# Substitutions in a nanobody designed against a TonB-dependent receptor

Our target is a TonB-dependent receptor from Flavobacterium columnare.

Target sequence used: MQKIKLFLLLTLFPVTLFAQIEIKGKIIDKNNSPVQLAEVIMLNLDSKAVGTTLTNEEGFFKIKLVSGYYSLKVK

Starting nanobody, numbered sequentially along the chain: QVQLVESGGGLVQAGGSLRLSCAASGFIKDIEDNAWYRQAPGKEREWVAAINGRGGYTKYADSVKGRFTISRDNAKNTVYLQMNSLKPEDTAVYYCYVVGDDQYWGQGTQVTVSA

Here is the predicted structure of the unmutated complex.
């Protein structure tokens, strides 16, 4: 199993009642090499999965979620 | 307004094979990854297989490795899942997934593997 480092970039838009954010990041292994096709799972405060995406060949991921607080699980 | 449409599901005996197809009806900007997920009754949706946008790199869940093959036909804008040596545990609704300028999910196709 690879050790994975995560860089998280969060941008917020002022929107009406249904604010959405785009969460971006990059997954690298212990040698700073990108990890492609890693499953990134977004967990809410109750630790329930609320979104999933995959990293591209440069190790980047992005996902749109409602505005809030999330933790990530990478597989 | 891209539409993802899965096909090829059905009922098959254990040990049998099925080939799932997923066609995207229009342009998806900056396609990065294609994947298949599945969801069995009473379980969370789980990732099964993925292929990068160029088709040169694939990854599989341990439970299907060696039995399932994901592939892509860029000319037809279609992603396939070849499922061999099927087991009753593979019974699920299978969903096509595309990551590009946005995330796209198909409606799902039922696969049922009888003992």
């Amino acid at each position: 199993m690879q050790k994975i480092k995560l860089f998280l970039l969060l941008t917020l838009f002022p929107v009406t009642l249904f604010a959405q954010i785009e969460i971006k990041g990059k997954i690298i292994d212990k040698n700073n090499s990108p990890v492609q096709l890693a499953e990134v799972i977004m967990l809410n405060l109750d630790s329930k999965a609320v979104g999933t995406t995959l990293t591209n060949e440069e190790g980047f991921f992005k996902i749109k979620l409602v505005s809030g607080y999330y933790s990530l699980k990478v597989k | 307004q891209v539409q993802l449409v899965e096909s090829g599901g059905g009922l098959v005996q254990a040990g049998g094979s099925l080939r799932l197809s997923c066609a995207a009806s229009g342009f998806i900007k900056d396609i990065e990854d294609n994947a298949w997920y599945r969801q069995a009754p009473g379980k969370e949706r789980e990732w099964v297989a993925a292929i990068n946008g160029r088709g040169g790199y694939t990854k599989y869940a341990d439970s299907v490795k060696g039995r399932f093959t994901i592939s892509r036909d860029n000319a037809k804008n279609t992603v396939y899942l070849q499922m061999n040596s099927l087991k009753p545990e593979d019974t699920a609704v299978y969903y096509c997934y595309v990551v590009g300028d946005d995330q796209y999910w198909g409606q799902g196709t039922q696969v049922t593997v009888s003992a």

Every structure and outcome here is a prediction, and nothing comes from a binding measurement.

## Step 1: K59->Y/Q103->F

We begin with two aromatic substitutions in the binder, K59->Y/Q103->F, in CDR2 and CDR3. Predicted affinity falls. In the starting design, K59 lies against target L37 and hydrogen-bonds to its backbone, while Q103 bonds to the backbone of target T52 and touches target I63. The variant cannot be placed reliably on the target, and we cannot divide the blame. The starting design remains our incumbent, the best so far.

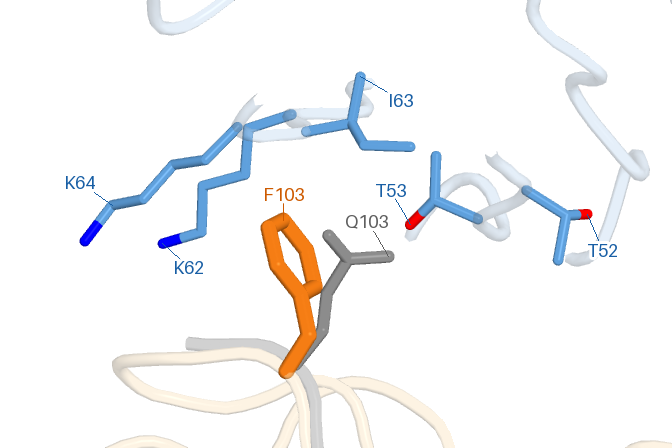
Q103->F is overlaid on the earlier pose near target T52, I63 and K64, with the old side chain gray, the new one orange and target residues blue. Here and below, any dashes link polar atoms that lie close in one sampled model; the description keeps to bonds found in a majority of the models.

## Step 2: R54->K

With R54->K in CDR2, predicted binding is essentially unchanged. Arginine forms a salt bridge with target E57, and lysine keeps that bridge while also resting against the glutamate. One positive side chain seems to stand in for the other, and we stay with the incumbent.

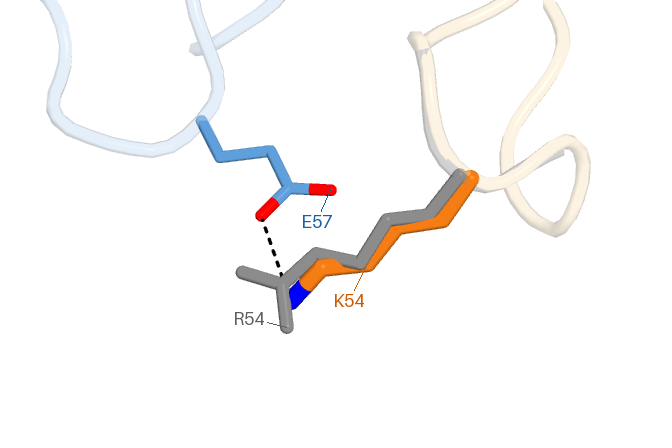
R54->K is shown with target E57.

## Step 3: A35->I

Next comes A35->I in CDR1, and the variant is predicted to bind more weakly. The alanine only grazes target L54. With isoleucine there is no dependable model of the complex, so we can only infer that a branched side chain needs more room than this spot offers. A35 stays.

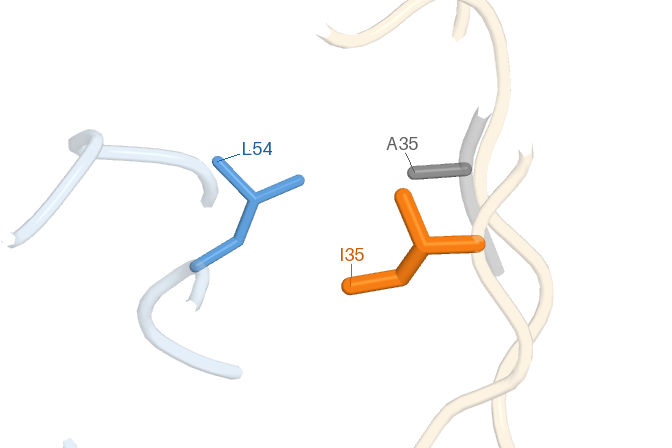
A35->I appears beside target L54.

## Step 4: D101->Q

In CDR3, D101->Q leaves predicted affinity about where it was. The aspartate hardly reaches target K62. The glutamine hydrogen-bonds to it through its own backbone, and binder Q103 gains a bond to the backbone of the same lysine. These extra bonds bring no evident benefit, and the substitution is not carried forward.

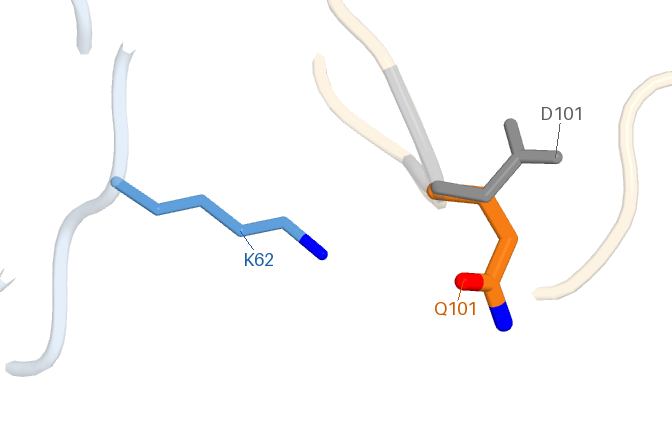
D101->Q is drawn with target K62.

## Step 5: D33->T

Now we make D33->T in CDR1, and predicted affinity rises. Both side chains sit against target L37 and L54, so the contacts alone do not explain the gain. But think about the chemistry: holding a carboxylate against two leucines takes water away from a charge, and neutral threonine probably pays less of that cost. The T33 design becomes the incumbent.

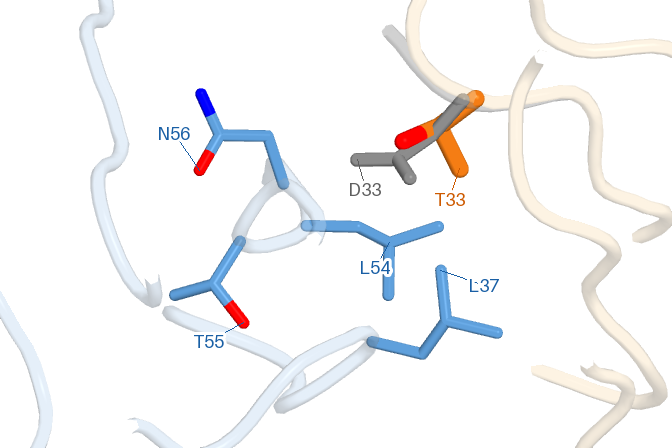
D33->T is shown among target L37, L54, T55 and N56.

## Step 6: V99->E/Q103->E

Two glutamates in CDR3, V99->E/Q103->E, give a poorer predicted binder. V99 only brushes target T53, whereas E99 meets target K62 and forms a salt bridge. Meanwhile E103 gives up the glutamine's packing against target I63. Binder N52 picks up contact with target E57, but binder Y97 loses its bond to the backbone of target T52 and its packing against T53. The new bridge apparently cannot offset the losses along these strands, and we keep neither substitution.

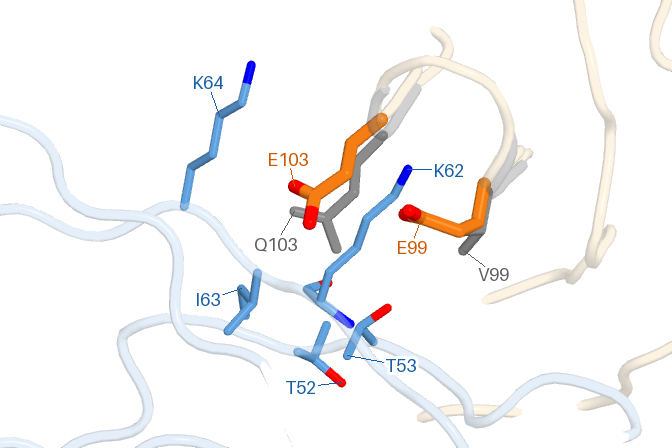
V99->E/Q103->E is shown with target T52, T53, K62, I63 and K64.

## Step 7: N52->L

When we make N52->L in CDR2, predicted binding is improved. Asparagine offers a hydrogen bond to target Q36; leucine instead nestles against target L37, N56 and E57. The salt bridge from binder R54 to target E57 also drops out of this model. That suggests a well-fitting nonpolar side chain is worth more here than those polar links. L52 joins T33 in the incumbent.

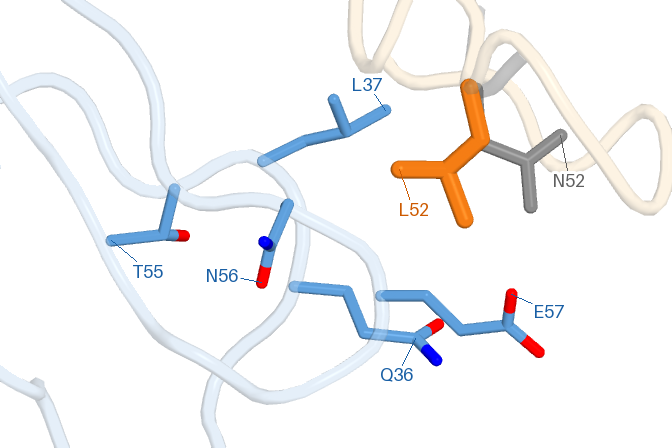
N52->L appears with target Q36, L37, N56 and E57.

## Step 8: T33->W

Back in CDR1, the T33->W variant is predicted to bind more tightly. Threonine by now touches target L37, L54 and N56. Tryptophan keeps those partners, reaches target T53 and hydrogen-bonds to the backbone of target L54. Binder W47 also gains contact with that leucine, although binder Y97 lets go of target T53 and binder D102 stops packing against target K64. The indole plausibly suits this site because it combines a broad nonpolar face with a hydrogen-bond donor. We carry W33 forward.

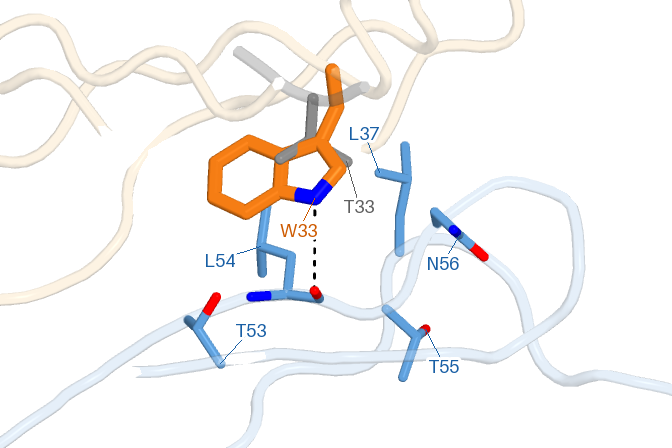
T33->W is drawn with target L37, T53, L54 and N56.

## Step 9: A50->F

With A50->F in CDR2, predicted affinity falls sharply. The alanine's methyl group rests directly on target L37, and the phenylalanine variant has no trustworthy bound arrangement. Binder W33, L52 and K59 already gather around that leucine, so a ring probably has nowhere to go. The incumbent keeps its alanine.

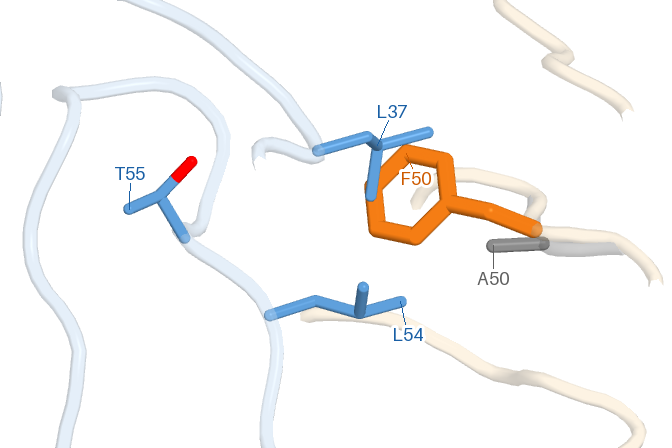
A50->F is superimposed on the earlier pose, near target L37, L54 and T55.

## Step 10: L52->W/Y97->S

We change CDR2 and CDR3 together with L52->W/Y97->S, and predicted binding is greatly reduced. In the incumbent, L52 fits against target L37, N56 and E57, while Y97 lightly touches target T52 and T53. The variant's placement is too uncertain to read contacts from. Tryptophan may crowd the target loop, serine may remove useful support, or both may happen. We drop the pair.

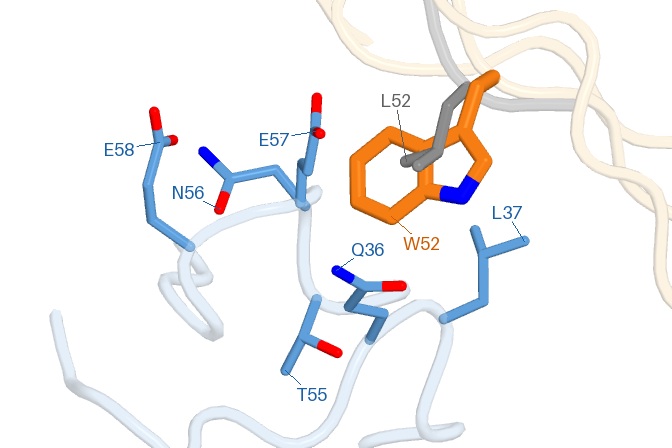
L52->W is shown near target Q36, L37, N56 and E57.

## Step 11: K59->F/G100->R

The pair K59->F/G100->R, again spanning CDR2 and CDR3, makes a far poorer predicted binder. K59 holds target L37 through packing and a bond to its backbone, and the backbone of G100 bonds to target K62. Phenylalanine cannot make the lysine's bond, and arginine would bring positive charge near a target lysine. Without a reliable complex, either explanation is conjecture. The incumbent stands.

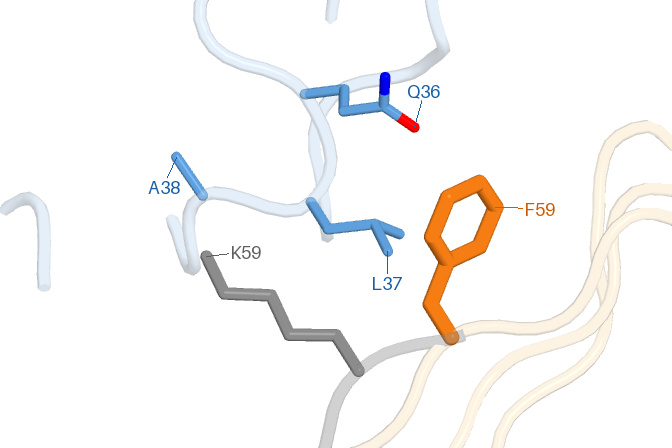
K59->F appears beside target Q36, L37 and A38.

## Step 12: E32->L

After E32->L in CDR1, predicted affinity is much lower. Glutamate lies against target N56 and hydrogen-bonds to it, while the leucine variant settles into no convincing position on the target. Leucine's side chain cannot accept a hydrogen bond, so this site likely needs a polar partner for the asparagine. We retain E32.

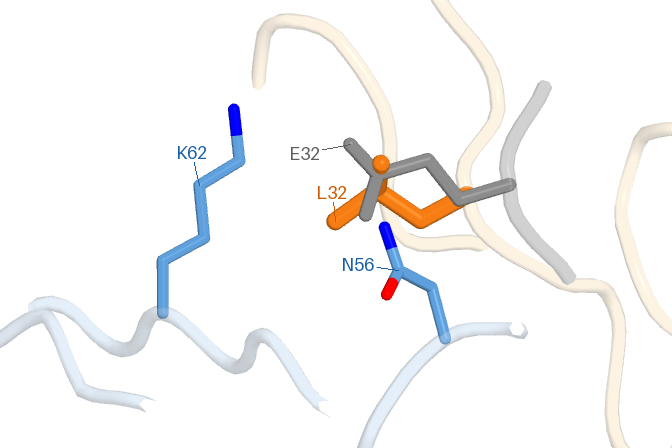
E32->L is drawn with target N56 and K62.

## Step 13: K59->F

Here we take the CDR2 substitution K59->F alone, and the variant is predicted to bind much more weakly. Once again the complex cannot be modelled with confidence. So this substitution is enough for a large loss, though that does not clear G100->R. Every variant with a ring at 59 has fared worse, which fits a need for lysine's slender chain along target L37 and its amine at that residue's backbone. K59 stays.

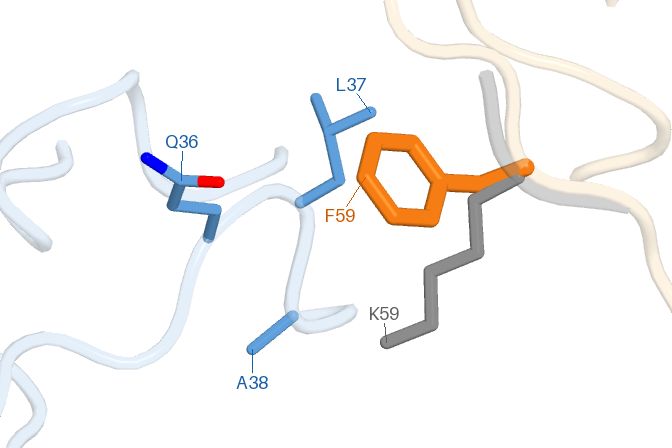
K59->F is laid over the earlier pose, with target Q36, L37 and A38.

## Step 14: W33->Y

Exchanging aromatics in CDR1, W33->Y, leaves predicted binding about the same. Tyrosine preserves the contacts with target L37, L54 and N56, including the bond to the L54 backbone, and hydrogen-bonds to target T53 where tryptophan packs. Binder Y97 also bonds to that threonine, but binder L52 loses target N56 and binder G100 loses its bond to target K62. Either ring, with its donor, seems to serve. The incumbent keeps W33.

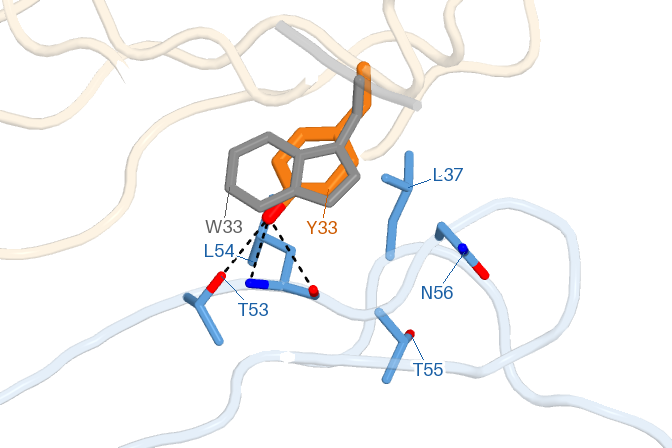
W33->Y is shown among target L37, T53, L54 and N56.

## Step 15: Q103->L

With Q103->L in CDR3, predicted affinity holds roughly steady. In this incumbent the glutamine merely skims target E22, K62, I63 and K64. Leucine settles more closely against target K62, I63 and K64, while binder L52 loses contact with target N56. Closer packing here yields no net gain, and we keep Q103.

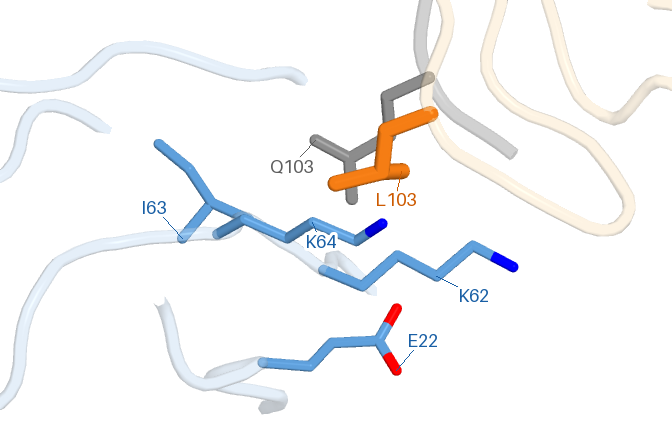
Q103->L appears with target E22, K62, I63 and K64.

## Step 16: L52->Y/Y97->S

We now try L52->Y/Y97->S in CDR2 and CDR3, and predicted affinity falls steeply. Y52 retains the leucine's contacts with target L37, N56 and E57 and adds a bond to the E57 backbone. S97 loses the tyrosine's light touch on target T52 and T53, binder Q103 gains bonds to both, and binder W33 loses target N56.

These contacts hardly explain so large a loss. Y97->S is shared with step 10, which makes it a suspect, but both steps also put a ring at 52, so neither cause is isolated. The incumbent stays.

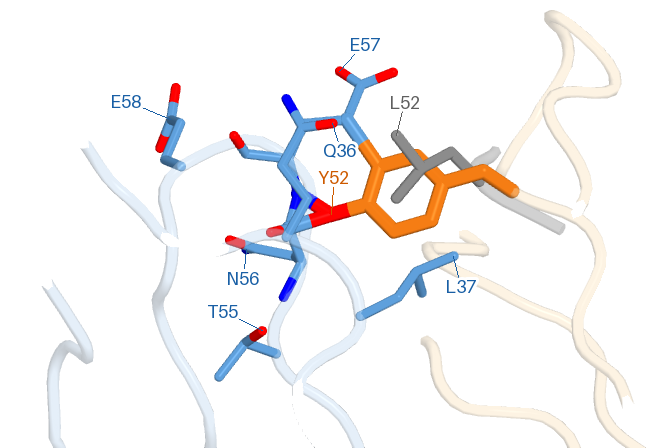
L52->Y is drawn near target Q36, L37, N56 and E57.

## Step 17: Q103->D

For Q103->D in CDR3, predicted binding is strongly reduced. Glutamine's loose contacts shrink to a glancing one with target K62, and the effects spread. Binder W33 loses target T53 and its bond to the backbone of target L54, and binder Y37 no longer packs against target T52, although binder K59 gains a bond to the backbone of target K75.

You might expect an acid to suit the nearby target lysines. Yet leucine is tolerated at 103, while both variants with an acid there lose ground, perhaps because the charge disturbs how the binder sits on the strands. We retain glutamine.

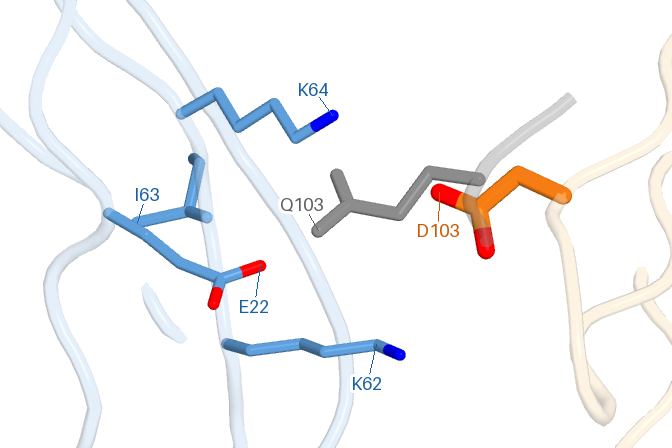
Q103->D is shown with target E22, K62, I63 and K64.

## Step 18: R54->G/T58->D

Within CDR2 we make R54->G/T58->D, and predicted affinity is higher. The incumbent's model again has R54 in a salt bridge with target E57, and glycine makes no lasting contact in its place. D58, like the threonine, only grazes target L37. Elsewhere, binder Y97 gains packing against target T52. The local contacts do not explain the improvement; altered loop flexibility or charge might, but we cannot credit either substitution alone. Both enter the incumbent.

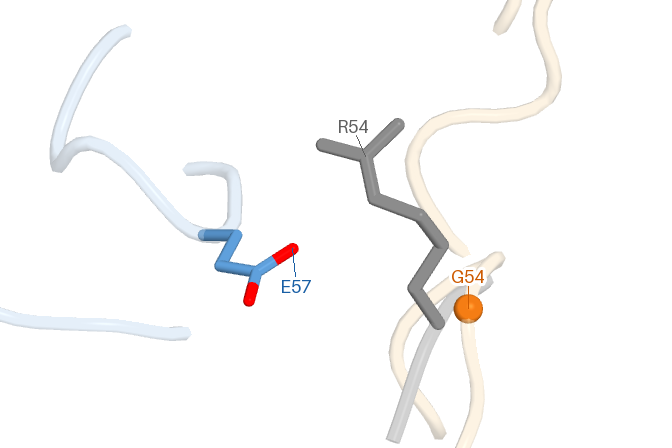
R54->G appears with target E57.

## The resulting design

Our best design carries D33->W/N52->L/R54->G/T58->D. It is predicted to bind far more tightly than the starting nanobody, and its interface is modelled with confidence.

Final sequence: QVQLVESGGGLVQAGGSLRLSCAASGFIKDIEWNAWYRQAPGKEREWVAAILGGGGYDKYADSVKGRFTISRDNAKNTVYLQMNSLKPEDTAVYYCYVVGDDQYWGQGTQVTVSA

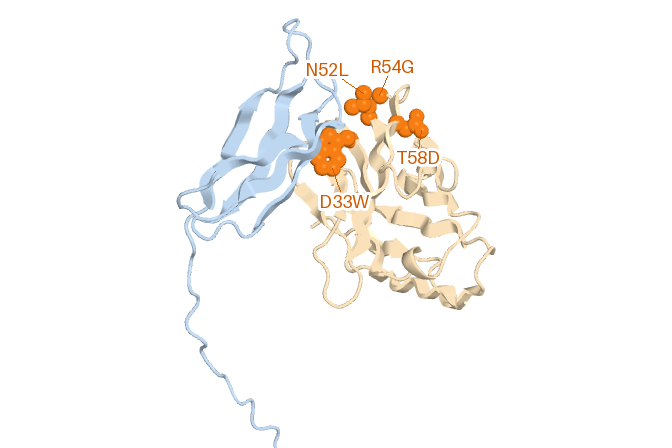
The whole complex shows the target in pale blue, the binder in pale orange and side chains that differ from the start as orange spheres.

## What this target wants from a binder

The predictions favor covering target L37 and L54 with side chains sized to fit. At binder position 33, that means tryptophan or tyrosine, an aromatic that can also bond to the target backbone. Beside it they favor leucine at 52, small alanines at 35 and 50, and lysine at 59. Binder W47 and Y57 complete this cover in the final model.

Around that patch, the predictions favor keeping binder E32, which meets target N56 and K62. Binder Y37, Y97 and W105 gather on target T52, while V99, G100, D102 and Q103 in CDR3 engage target K62 and K64, though most of these are not tested singly. Position 103 accepts neutral glutamine or leucine, and the salt bridge from binder position 54 is dispensable, at least alongside D58.

What should we avoid? The predictions disfavor bulk at binder positions 35 and 50, a ring at 59, leucine at 32, an acid at 103, and a ring at 52 combined with serine at 97. They also caution us that an extra hydrogen bond or salt bridge does not by itself mean higher predicted affinity: we have to look at what the rest of the interface gives up.